The target is a Sel1 repeat family protein from Gammaproteobacteria. Its binding site is a mostly helical surface where aromatic and aliphatic side chains lie among charged ones.

Target sequence: MFLRLKARAGYWLARRLFHWSWFVRQPRGWRWLEGQFARMANLGDVDAQSFYGHILTFRGVGLGAREEGVRLLRLAALAGDGKAAYQVGVISLAGTPSKAPDPVEAARWWSMAAKAGHPLAELKLQQLRAGDSTQ

Starting minibinder, 75 residues: MIEEFFRLFRRAGFNEGVAKFLIKIILTVDREEDMSVDEKIRLILRNFAYEGEVSPLPRKFIPELVRLLRRFLER

Predicted structure:
């Protein structure tokens, strides 16, 4: 109980500070933010898994950070997060250094994103079924 | 035109990865033949709002974005 409350309070504050460019540019500031995001994601919070997963795939330095981002996004997507499901679909279609492009997998993730209400998921599915795999 | 979107998103504060992601959204919607230009613009903006916690677009950039979208989608 108290550990989850502390983690939520820290995560709430970190999400606010994330939009403060000066703070984010401080190395100690960024380390603190990342710690709060990672802690909440590790506790299983779907919103944090989606948010931090996206950050790691967009901003991550090195292959380890990007792979962690994909792992978090998959967890969030399986829990019903449409933003994460859409992005995992995009990654699945494009492929990674460790995994070849997989349009069948992408379609599965986009089906999940569509069920979650993602505005572009059905469009991506229609385009994929028409034989068009352009990202 | 793609470079114009990229420069806009970079000026808005998005990193290279996010800017490329937003451009892919525009290209995805552009390919639809069953939508008017106005419908496409609304869908693109709705998607940006849906993704907005990771990639909020400052409101001062919206008029320029809409102008670029209209020019691009009407080509």
């Amino acid at each position: 109980m108290f550990l989850r409350l502390k983690a939520r309070a820290g995560y709430w504050l970190a999400r606010r500070l994330f939009h403060w460019s000066w703070f984010v540019r401080q190395p100690r500031g960024w380390r603190w933010l990342e710690g709060q995001f990672a802690r909440m994601a590790n506790l299983g919070d779907v919103d944090a898994q989606s948010f931090y997963g996206h950050i790691l795939t967009f901003r991550g330095v090195g292959l380890g950070a990007r792979e962690e981002g994909v792992r978090l996004l998959r967890l969030a997507a399986l829990a019903g997060d449409g933003k994460a499901a859409y992005q995992v679909g995009v990654i699945s279609l494009a492929g990674t250094p460790s995994k070849a492009p997989d349009p069948v997998e992408a379609a599965r993730w986009w089906s999940m994103a569509a069920k979650a209400g993602h505005p572009l998921a059905e469009l991506k599915l229609q385009q994929l079924r028409a034989g068009d795999s352009t990202q | 035109m793609i470079e114009e979107f990229f420069r806009l998103f970079r000026r808005a504060g998005f990193n290279e990865g996010v800017a490329k992601f937003l451009i892919k959204i525009i290209l995805t919607v552009d390919r639809e033949e069953d939508m008017s230009v106005d419908e496409k613009i609304r869908l693109i903006l709705r998607n940006f709002a849906y993704e907005g916690e990771v990639s909020p677009l400052p409101r001062k950039f919206i008029p320029e974005l809409v102008r670029l979208l209209r020019r691009f989608l009407e080509r």

All structures and outcomes here are model predictions, and none comes from an experiment. Each design makes one substitution in the parent sequence, meaning the best binder so far.

The first design changes asparagine 47 to glutamine in the binder's third helix, where the asparagine rests against target Leu120. It ranks lower. The model cannot place this variant reliably, so any role for the extra length is conjecture.

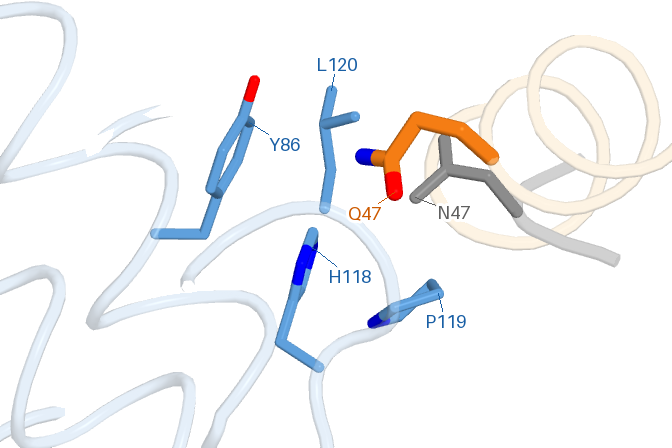
Asparagine 47 to glutamine near target His118, Pro119 and Leu120, with the old side chain gray, the new one orange and target residues blue. The close-ups each come from a single predicted structure, whose polar contacts are dashed; some don't hold up in repeat predictions, and the text doesn't count them.

Asparagine 15 to glutamine alters a loop residue that grazes target Phe58 and Arg59. The ranking is about level, and the parent sequence stays. Gln15 hydrogen-bonds to Arg59, but other shifts, including binder Arg31 nearing the like-charged target Lys124, may offset that gain.

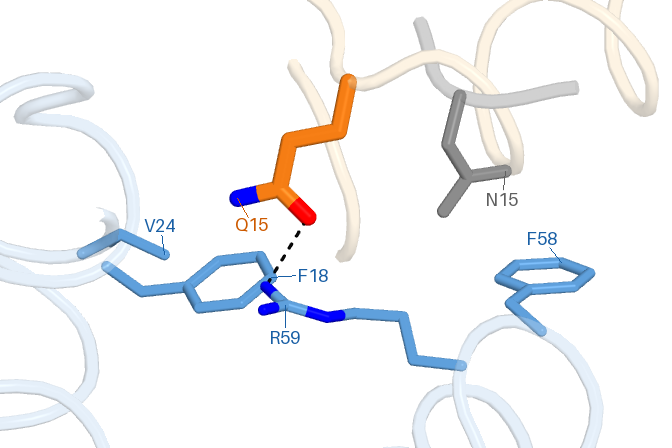
Asparagine 15 to glutamine, beside target Phe58 and Arg59.

In the second helix, threonine 28 to glutamine replaces a residue that touches target Leu123 and Lys124 and makes a backbone hydrogen bond to Gln127. The calculation disfavors it. No dependable pose emerges, though a compact side chain may fit here more easily.

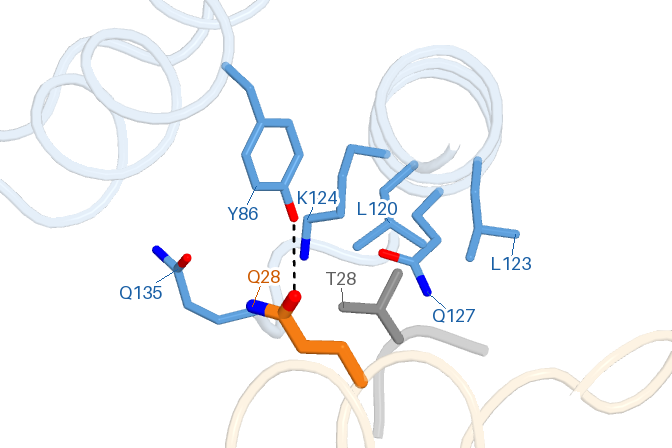
Threonine 28 to glutamine, with target Leu123, Lys124 and Gln127.

Leucine 43 to asparagine makes a polar residue of one that lies against target Pro119 and Leu120 from the third helix. This design comes out behind. Its placement is uncertain, but losing nonpolar surface and helix propensity are plausible costs.

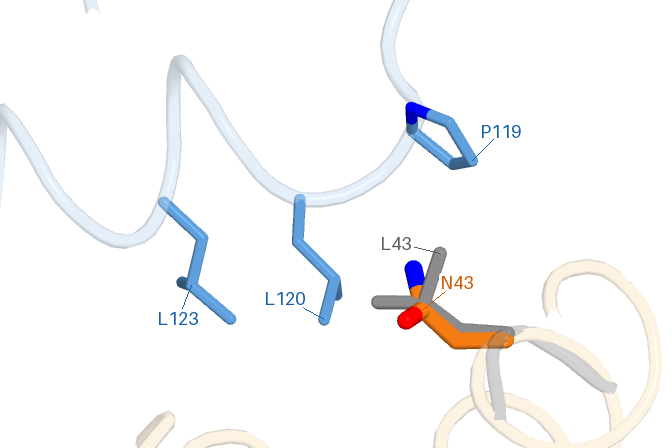
Leucine 43 to asparagine, overlaid on the parent pose near target Pro119 and Leu120.

Arginine 31 to tyrosine changes a second-helix residue that leans on target Gln127. The variant ranks lower. Its modelled position is too doubtful for contacts to explain why.

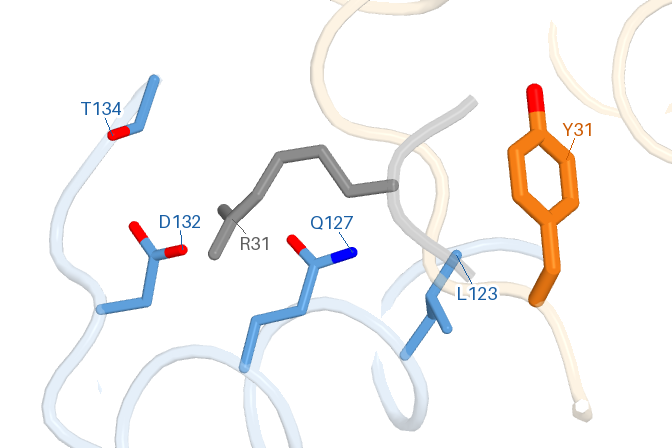
Arginine 31 to tyrosine, overlaid on the parent pose near target Gln127 and Asp132.

Asparagine 47 to valine returns to the amide beside target Leu120. The design comes out far ahead and becomes the parent sequence. Val47 touches both Pro119 and Leu120, while Leu120 gains contact with binder Thr28 and loses it with binder Leu43. A small hydrophobic group probably suits this nonpolar patch better than either amide, which is costly to bury without hydrogen-bond partners.

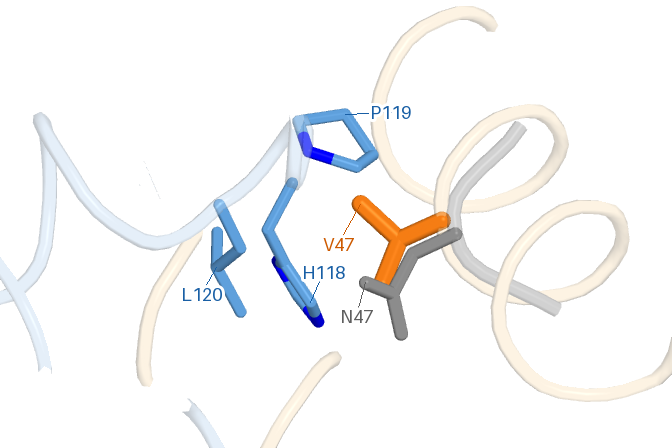
Asparagine 47 to valine, with target His118, Pro119 and Leu120.

Valine 18 to phenylalanine enlarges a second-helix residue in contact with target Phe58. The prediction hardly moves, so valine stays. The ring reaches only the same partner, suggesting that bulk alone adds little.

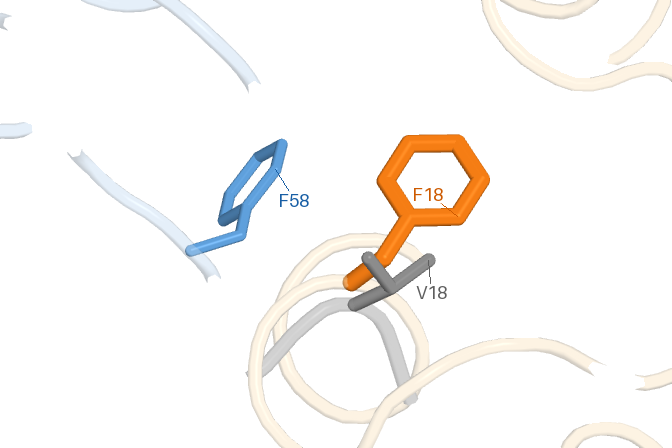
Valine 18 to phenylalanine, beside target Phe58.

Phenylalanine 21 to leucine removes a second-helix ring that spans target Phe58 and Tyr86. It ranks far lower. Leu21 retains only Phe58, and binder Glu32 loses a hydrogen bond to target Gln127. The ring's reach appears necessary to engage both aromatic partners.

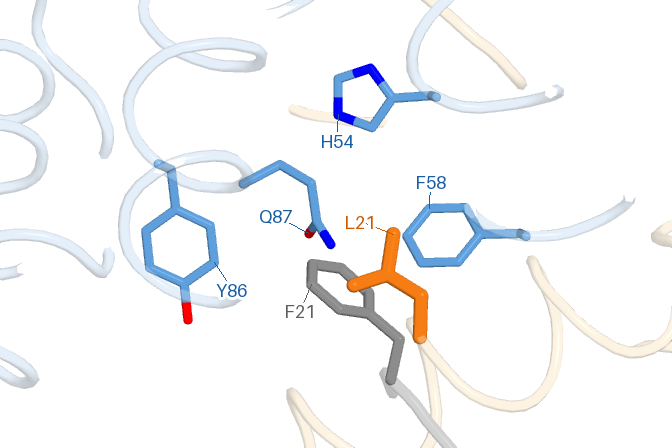
Phenylalanine 21 to leucine, with target Phe58 and Tyr86.

One helical turn along, isoleucine 25 to tryptophan replaces a side chain sitting on target Leu120. The calculation strongly disfavors it. Trp25 still meets Leu120, but binder Glu32 loses its bond to target Gln127, and binder Arg31 approaches the positive target Lys124. The large indole may push neighboring contacts out of register.

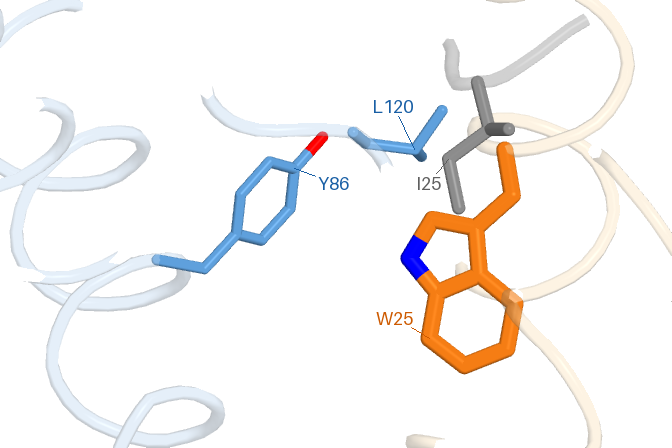
Isoleucine 25 to tryptophan, near target Tyr86 and Leu120.

Phenylalanine 21 to serine puts a small polar group in place of the ring touching target Phe58 and Tyr86. This variant comes out far behind. Like leucine, serine keeps Phe58 and loses Tyr86, which again points to the value of bridging them.

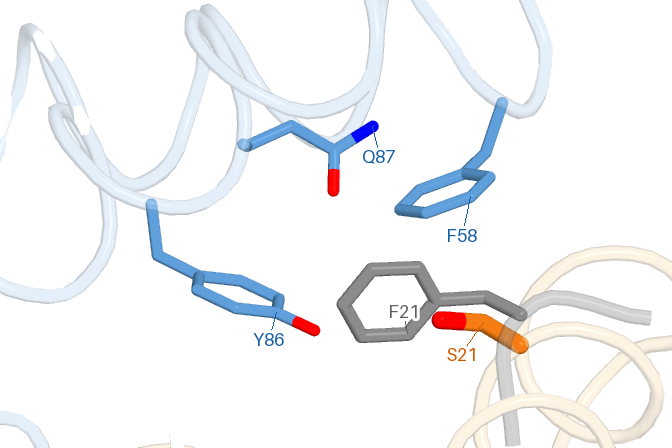
Phenylalanine 21 to serine, with target Phe58, Tyr86 and Gln87.

Glycine 17 to leucine adds a side chain where the second helix only brushes target Phe58. The design ranks lower. Leu17 contacts target Phe58 and Arg59, but binder Ile25 leaves target Leu120, and binder Arg10 nears target Arg25. Accommodating the leucine seemingly shifts the binder at a net cost.

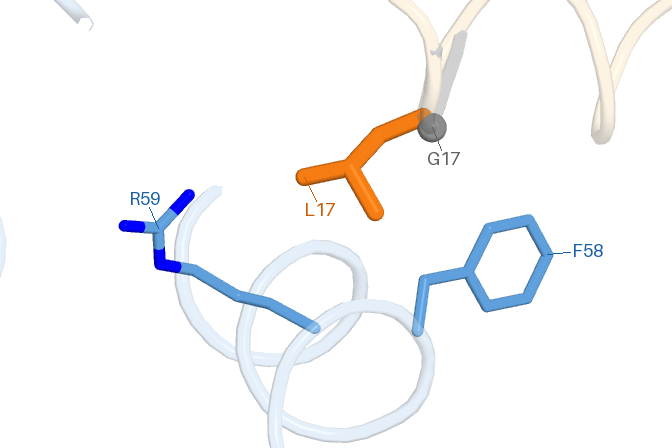
Glycine 17 to leucine near target Phe58 and Arg59, with the parent overlaid on the new pose.

Serine 55 to phenylalanine changes a loop residue with only glancing contact to target His19. It is favored by the calculation and is carried forward. Phe55 settles against target His54 and Phe58, probably burying surface that serine left open.

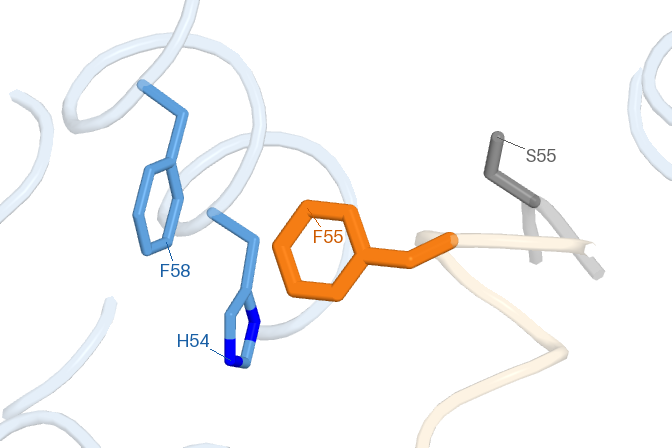
Serine 55 to phenylalanine near target His54 and Phe58, with the parent overlaid on the new pose.

Glycine 17 to aspartate introduces a charge at the fringe of target Phe58. The result is roughly a tie, and glycine is retained. Asp17 scarcely reaches Phe58 either, so it appears to add nothing useful.

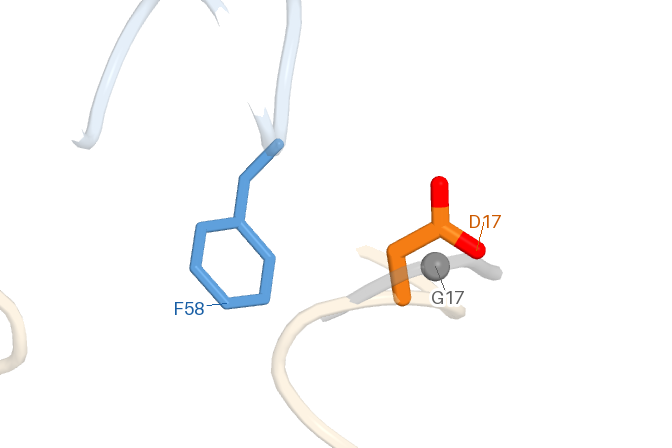
Glycine 17 to aspartate, beside target Phe58.

Valine 18 to glutamate places an acid where valine meets target Phe58. The design ranks higher and becomes the parent sequence. Glu18 preserves that contact and forms a salt bridge with target Arg59, although binder Val54 slips off target Phe51. The charge pairing, which phenylalanine could not supply, is the likely benefit.

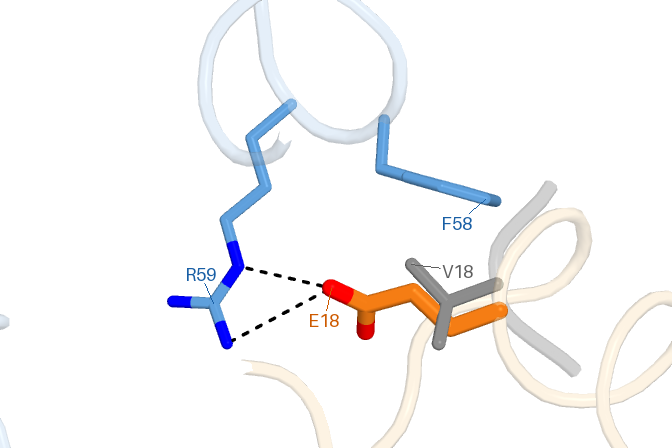
Valine 18 to glutamate, with target Phe58 and Arg59.

Phenylalanine 55 to leucine swaps the ring on target His54 and Phe58 for an aliphatic group. The two rank about equally, and phenylalanine stays. Leu55 touches just Phe58, suggesting that hydrophobic contact there matters more than aromaticity.

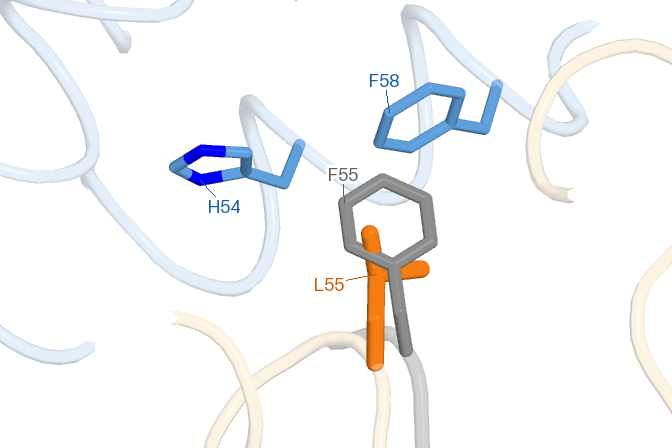
Phenylalanine 55 to leucine, beside target His54 and Phe58.

Phenylalanine 21 to leucine recurs, now in a binder carrying Glu18 and Phe55, with the original ring still spanning target Phe58 and Tyr86. It comes out behind. The Tyr86 contact disappears again, and binder Pro56 leaves target His19. A new salt bridge from binder Arg31 to target Asp132 apparently cannot compensate.

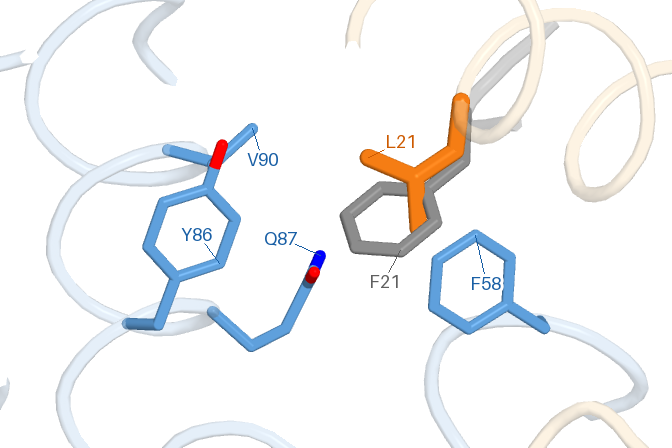
Phenylalanine 21 to leucine, with target Phe58, Tyr86, Gln87 and Val90.

Arginine 31 to asparagine shortens a residue that touches target Gln127 and now hydrogen-bonds to the backbone of target Asp132. The ranking is essentially unchanged, so arginine remains. Asn31 keeps the backbone bond, and binder Thr28 gains a hydrogen bond to target Lys124, perhaps balancing the lost Gln127 contact.

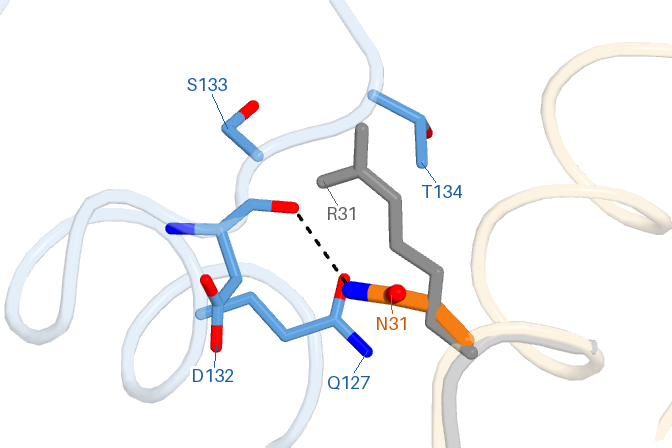
Arginine 31 to asparagine, near target Gln127 and Asp132.

The best design overall combines asparagine 47 to valine, serine 55 to phenylalanine and valine 18 to glutamate. It ranks far higher than the start, and its interface is predicted with confidence.

Final sequence: MIEEFFRLFRRAGFNEGEAKFLIKIILTVDREEDMSVDEKIRLILRVFAYEGEVFPLPRKFIPELVRLLRRFLER

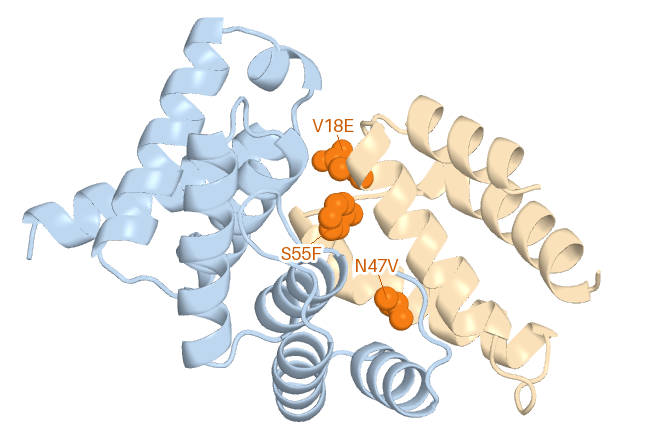
The final complex, with the target pale blue, the binder pale orange and side chains that differ from the start as orange spheres.

The predictions favor a binder that covers two nonpolar areas of this target. At target Pro119 and Leu120, they prefer a compact hydrophobic residue at binder position 47, supported by binder Ile25, Thr28 and Leu43. Around target Phe58, they prefer a phenylalanine at binder position 21 that also reaches target Tyr86, a hydrophobic residue such as phenylalanine or leucine at 55, and a glutamate at 18 to pair with target Arg59. Binder position 31 accepts arginine or asparagine, both of which hydrogen-bond to the target backbone.

On the binder, the calculations argue against leucine or serine at 21, tryptophan at 25, the amides tried at 28, 43 and 47, tyrosine at 31 and leucine at 17. Extra contacts at the rim, as at positions 15 and 17, bring no predicted advantage here, so each is best judged alongside what changes across the rest of the interface.